The binder covered a surface made of an exposed beta-strand edge, the turn that follows it, and a neighboring loop and helix rich in nonpolar side chains. This surface belonged to a bacterial 4Fe4S-binding SPASM domain-containing protein.

Target sequence: MLTLSRDNMDQVIPLAESLTGSVERLTFNRLSQVGEGASLEIPTKNRLISFMKQYLVASRTSKILGFKDNLFNIFRHHYHRPLFGGCTHFGCGAAFNFFALLPDGEVHACRKFPSRIGNILENDMNSIYESKAARQYRQGCQACKGCPVRKKCGGCLAVSYGQGSDVFKDKDPHCFMAEREEVLANF

Starting minibinder, 63 residues: MPAIELNPKYKGGKRQRFYVKDDFSRVAPGLYTLYVELLDDKTARITRRNNETGEVKERIVEL

Computed backbone of the complex, before any changes:
Amino acid sequence: MLTLSRDNMDQVIPLAESLTGSVERLTFNRLSQVGEGASLEIPTKNRLISFMKQYLVASRTSKILGFKDNLFNIFRHHYHRPLFGGCTHFGCGAAFNFFALLPDGEVHACRKFPSRIGNILENDMNSIYESKAARQYRQGCQACKGCPVRKKCGGCLAVSYGQGSDVFKDKDPHCFMAEREEVLANF
Amino acid sequence: MPAIELNPKYKGGKRQRFYVKDDFSRVAPGLYTLYVELLDDKTARITRRNNETGEVKERIVEL
């Protein structure tokens, strides 16, 4: 797994070519600007769209390039193709099929950003899973309500958090669902 | 970061994953150590040690 930032975007496909035969799969995730990543820059939306097109083209001949970013479902929707499972088979998996457990017993919805949903020393995991906070993280952003790809997308809450967005209201800052067809066309 | 697959909670029988992490703690880094012992597919013994005092808090929980 490679963390994608503004500074390393041009290296991803050449790296995949150099690692062919040495590793079975290479995927990327987008930078969350939290902790050590806080000083790094995320790509612009237009640069990300261009990169993802290049990635789709390279994946036709690459033996190791894989898909994980939920935003690829925007392209699949645009081309009337079945959606893929995204990050976790169900889009964003925060508080759904993964959790972060801190040394003090706190449970967070995602390992990439502060997202407390309870404490394992206070409640069983099922009670934490059914908490109001956990349900909010699974619901994700309100701006994604009614989006045709919502079931397999939801963007990345960690990327949204790292940009200072309200993860419960604002969509992923890289979301390009509203872009014109000509921007999404042509590889 | 190591992933601990503890129980299957979503479609397809895949297990939920826990990531142990220290970056977001509301307490001083290194104050606590947490131990997770799987007792069976659905139950774990959670032990928290205060590294400054040696105090231990333990709980058996359903996952």

All structures were models, and every effect on binding was predicted from them rather than measured.

At the start, the binder's second strand made backbone hydrogen bonds with target N97, F99 and L101. Binder Y32, L34 and R48 covered the target's turn from P103 to G105, while the binder's fifth strand lay along target I120 to M125.

The first variant changed K to M at position 9, a first-strand site with no lasting target contact. Predicted binding was essentially unchanged. The methionine found no partner either, and the starting design remained the running best.

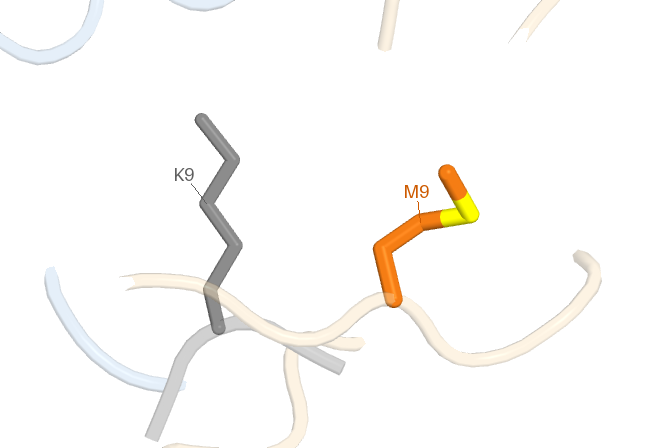
K to M at position 9, with the old binder overlaid on the new pose, the old side chain gray and the new orange; target residues, otherwise blue, are too distant to appear. The close-ups each come from a single predicted structure, whose polar contacts are dashed; the discussion ignores those that don't recur across predictions.

The next variant combined Q to E at position 16 with R to M at position 59. The glutamine had rested on target F99; the arginine had hydrogen-bonded to the backbone of target I120 and N123 and formed a salt bridge with D124. Computed binding went down sharply. No reliable pose emerged. Methionine cannot replace those polar bonds, a plausible cause, although the new glutamate may have contributed.

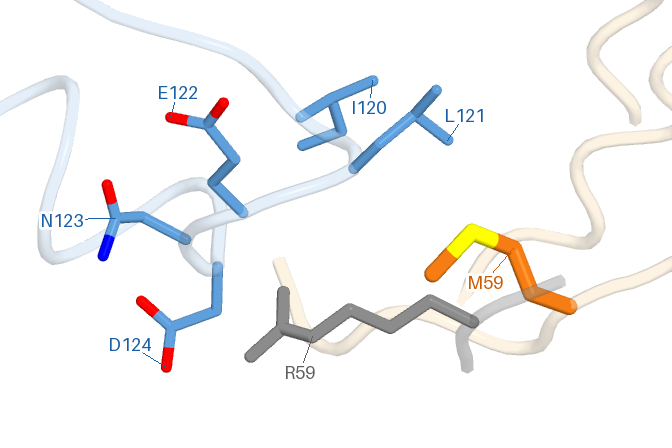
R to M at position 59, with target residues I120 to D124.

Two first-strand changes followed: N to R at position 7, which had no persistent contact, and Y to M at position 10, which had touched target F90. Predicted affinity increased, and this became the running best. R7 only grazed target N97 and M10 had no steady partner, but the binder shifted so that its first strand took over the target's strand edge from the second. Binder I4 paired with the backbone of target L101, while binder A3 and E5 met target A100 and F98. The new pairing probably explained the gain, though neither change could be credited alone.

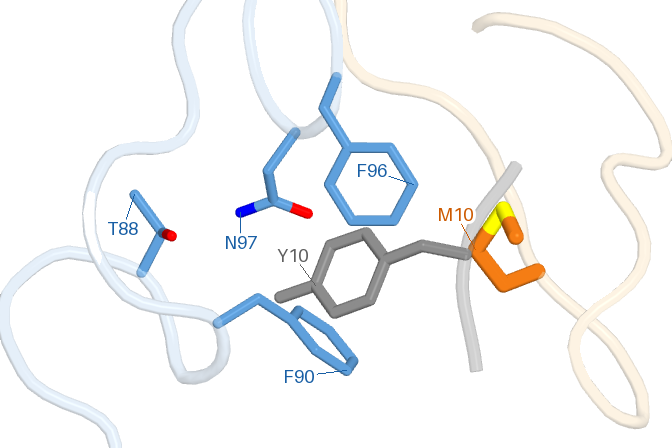
Y to M at position 10, with target T88, F90, F96 and N97.

On this background came R to V at position 15. The arginine had hydrogen-bonded to target N126, leaned on Y129 and formed a salt bridge with E130. Computed binding stayed about level, and the change was set aside. Valine kept only the Y129 contact, suggesting that the polar bonds had added little, as is common where water competes for them.

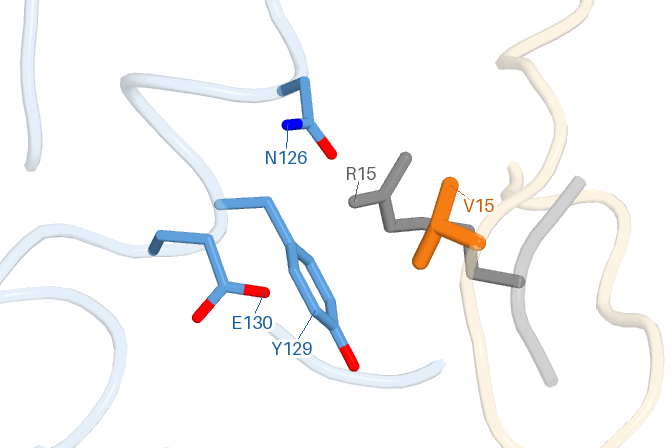
R to V at position 15, with target N126, Y129 and E130.

The same arginine was replaced again, R to D at position 15, together with E to I at position 62. The glutamate had sat near the like charge of target D124 and paired with the backbone of target M125. The combination was predicted to destabilize the complex. I62 kept that pairing and engaged target D124, but D15 merely brushed target N97, and the binder shifted and lost first-strand contacts. Repulsion between the aspartate and target E130 was one possible cause.

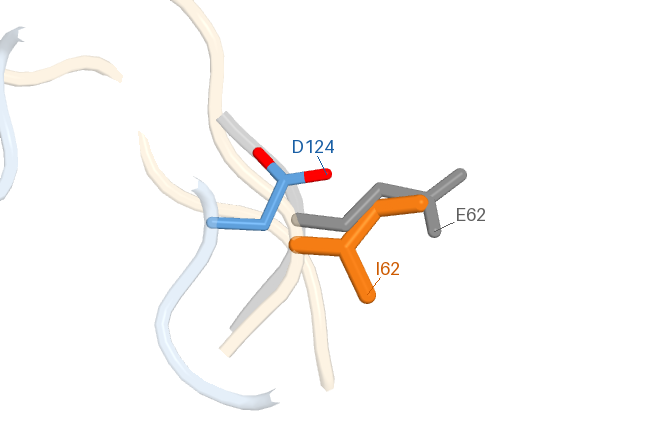
E to I at position 62, with target D124.

Another variant made V to L at position 27, which had touched target P103, and R to F at position 59, which had bonded to the target loop at I120 and N123. Predicted binding was greatly reduced. L27 reached target L102 as well as P103, but F59 retained only target L121, and binder R48 lost its hold on target D104. An aromatic ring offers backbone carbonyls no comparable hydrogen bonds, which may have loosened this whole region.

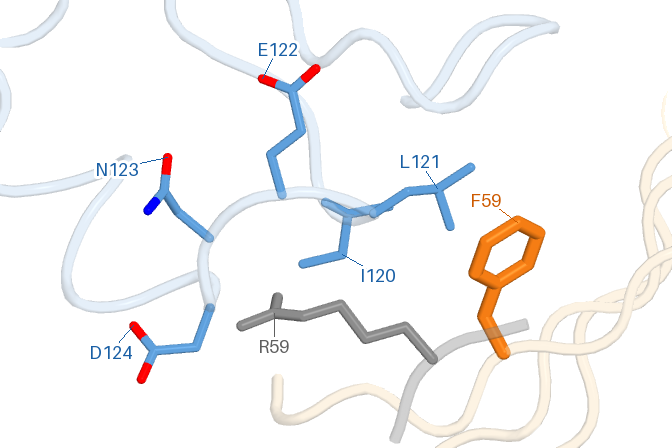
R to F at position 59, with target residues I120 to D124.

Next, R to N at position 7 removed the arginine that skimmed target N97, while S to M at position 25 altered a loop residue with no regular partner. Predicted affinity decreased. N7 made no lasting contact, M25 scarcely reached target V34 and G35, and the binder returned to its second-strand pairing. This suggested that position 7 influenced which strand met the target.

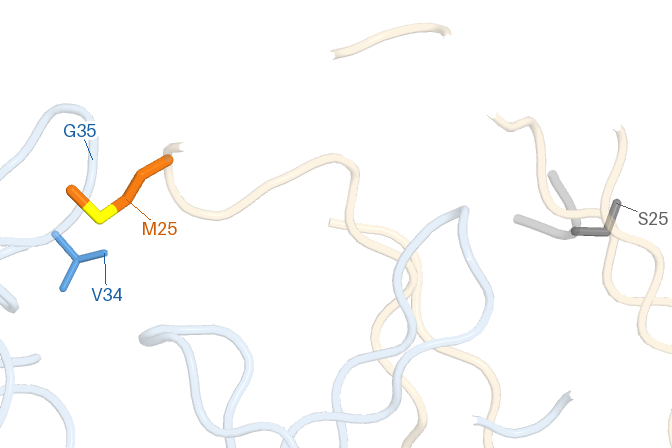
S to M at position 25, with target V34 and G35 and the old binder overlaid on the new pose.

Three changes were then made together: P to L at position 8, R to M at position 48 and V to Y at position 61. The proline had touched target N97, the arginine had bonded to the backbone of target D104 and lain against L121, and the valine had met target I120. The variant was predicted to destabilize the complex severely. It could not be placed reliably on the target, so the cause stayed unresolved, with the loss of the arginine's hydrogen bond one candidate.

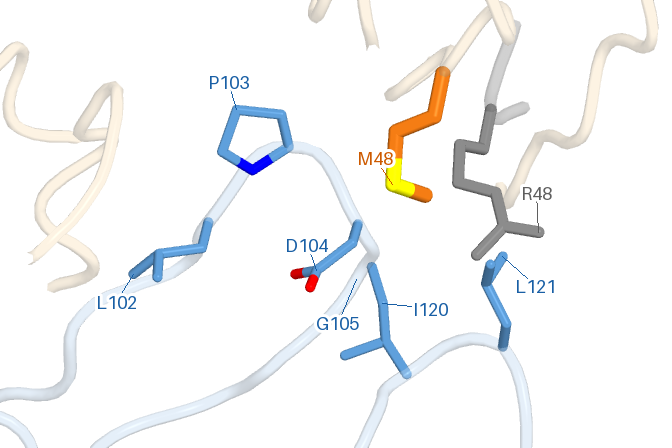
R to M at position 48, with target L102 to G105, I120 and L121.

The change I to N at position 4 replaced a residue that both lay against target L101 and paired with its backbone. Computed binding went down. The asparagine held no steady contact, and the binder adopted a different pose. Although asparagine has the same backbone groups, the pairing apparently also relied on a nonpolar, strand-favoring side chain.

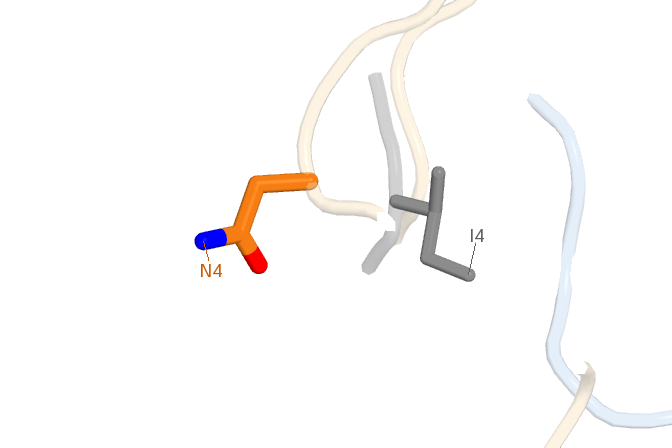
I to N at position 4, with the old binder overlaid on the new pose and no target residue near enough to draw.

The light contact with target N97 was then altered on its own, by R to T at position 7. Predicted binding was reduced. Threonine found no stable partner, and the second strand again displaced the first. Arginine therefore seemed to favor the first-strand arrangement, although its faint contact did not explain how.

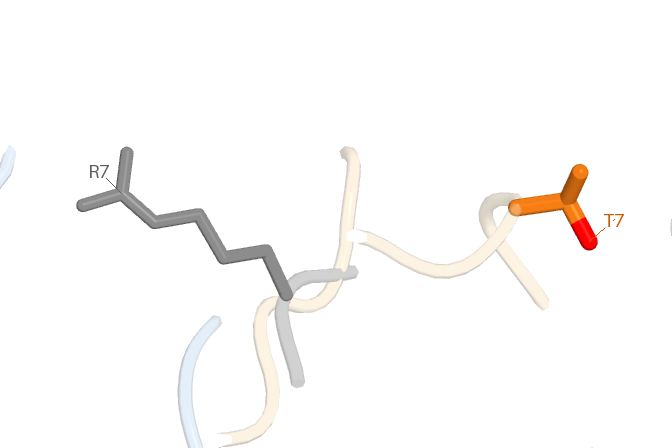
R to T at position 7, with the old binder overlaid on the new pose and no target residue in drawing range.

The following variant joined R to V at position 15, V to A at position 61 and E to Q at position 62. The old residues had contacted, respectively, the target helix around Y129, target I120, and the backbone of target M125 beside D124. Computed binding went up, and all three changes entered the running best. V15 still touched target Y129 and A61 target I120, while Q62 kept the backbone pairing and added packing and a backbone hydrogen bond with target D124. Relief of charge repulsion was a reasonable explanation, but it was not isolated, and isoleucine had made the same contacts in a variant that fared worse.

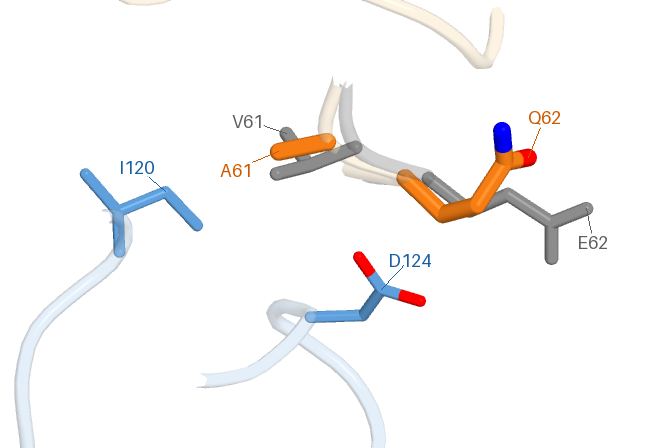
E to Q at position 62 and V to A at position 61, with target I120 and D124.

Two aromatic residues were changed next, F to L at position 18 and Y to P at position 32. The phenylalanine had nestled among target F99, M125 and Y129, and the tyrosine had covered target P103 and D104. Predicted affinity decreased steeply, and no dependable pose was found. Leucine may have filled the nonpolar patch poorly, or proline, lacking a backbone NH, may have disrupted the binder's third strand.

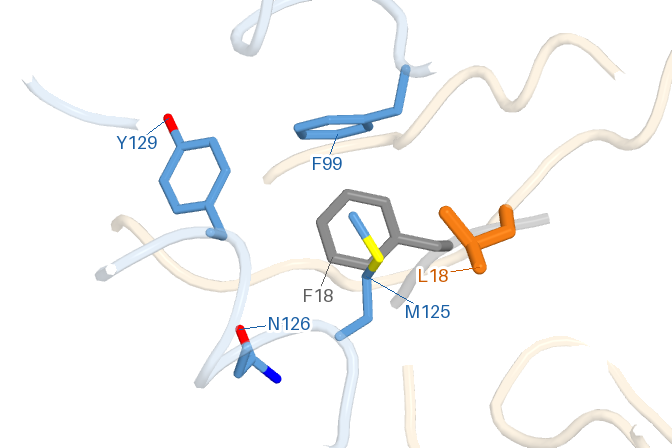
F to L at position 18, with target F99, M125, N126 and Y129.

Then came R to S at position 7, beside target N97, with R to M at position 59, where arginine had bonded to target I120, N123 and D124. Computed binding went far down. S7 gained a hydrogen bond to the backbone of target N97, but M59 touched only target L121, and binder R48 lost its bond to target D104. The resemblance to the phenylalanine variant pointed to the loss of R59, although that residue was never changed alone.

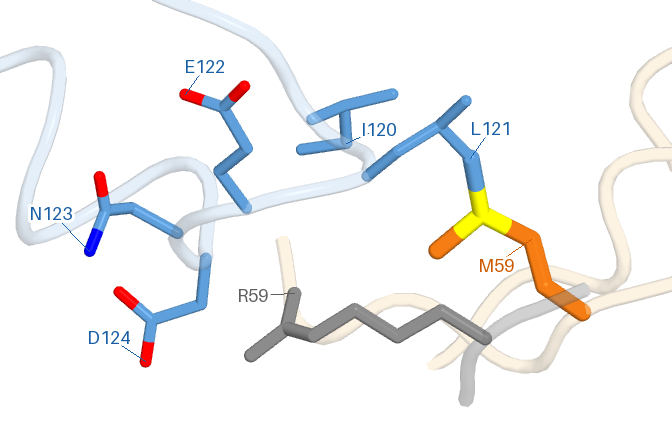
R to M at position 59, beside the target loop from I120 to D124.

The change A to F at position 61 enlarged a side chain that had touched target I120. Predicted affinity hardly moved, and the running best kept its alanine. The ring also reached target D124 and M125, but binder R59 lost its salt bridge to D124, and binder L6 parted from target L101. Gains and losses may have cancelled.

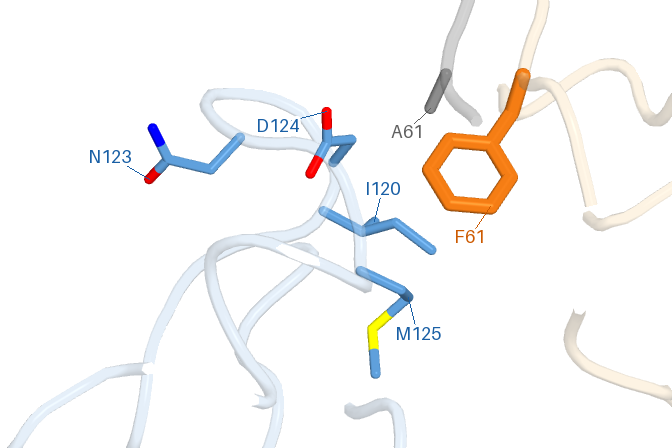
A to F at position 61, with target I120, N123, D124 and M125.

On the same strand, K to R at position 57 replaced a lysine that had only brushed target L121. This was predicted to stabilize the complex, and the change was kept. R57 lay against target L121 and hydrogen-bonded to its backbone, although binder R59 gave up its bond to target N123. Arginine's longer reach and flat, donor-rich head probably suited the loop's exposed backbone.

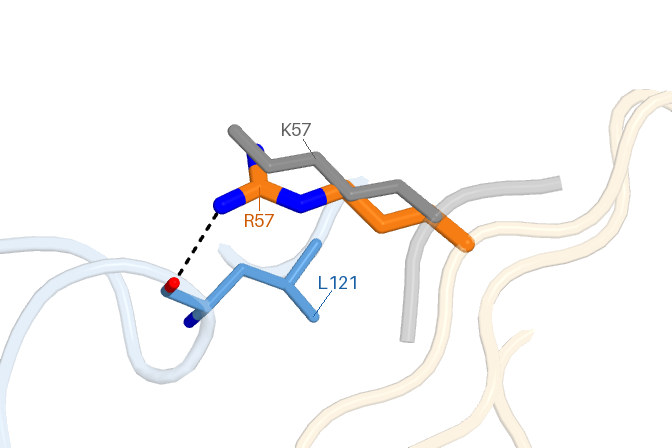
K to R at position 57, with target L121.

That variant was the best overall, with predicted binding greatly improved over the start and a confidently modelled interface. It carried N to R at position 7, Y to M at 10, R to V at 15, K to R at 57, V to A at 61 and E to Q at 62.

Final sequence: MPAIELRPKMKGGKVQRFYVKDDFSRVAPGLYTLYVELLDDKTARITRRNNETGEVRERIAQL

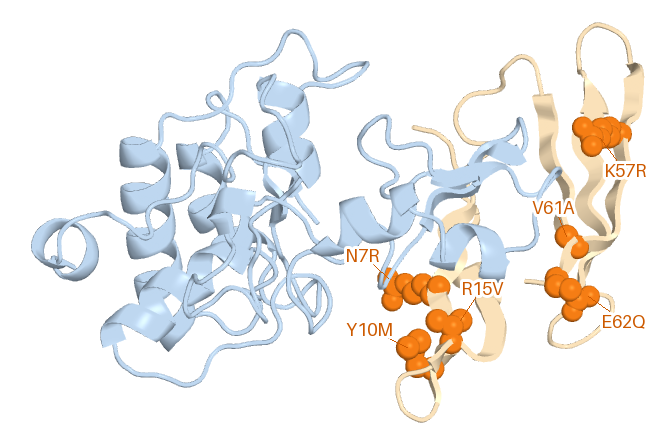
The final complex, with the target pale blue, the binder pale orange and side chains that differ from the start as orange spheres.

The predictions favored a binder whose first strand paired with target F99 and L101 through nonpolar I4 and L6, with arginine at position 7 supporting that arrangement. The best model kept binder F18 against target F99, M125 and Y129, and binder Y32 and L34 over the target's turn. Arginines at binder positions 48, 57 and 59 supplied hydrogen bonds to the backbone of target D104, L121 and I120, and neutral Q62 sat beside acidic target D124. Position 15 tolerated valine, and position 61 either alanine or phenylalanine. The predictions disfavored a polar asparagine at position 4 and, on the evidence of combined changes only, nonpolar replacements for R48 or R59, aspartate at position 15, and a smaller residue at 18 together with proline at 32.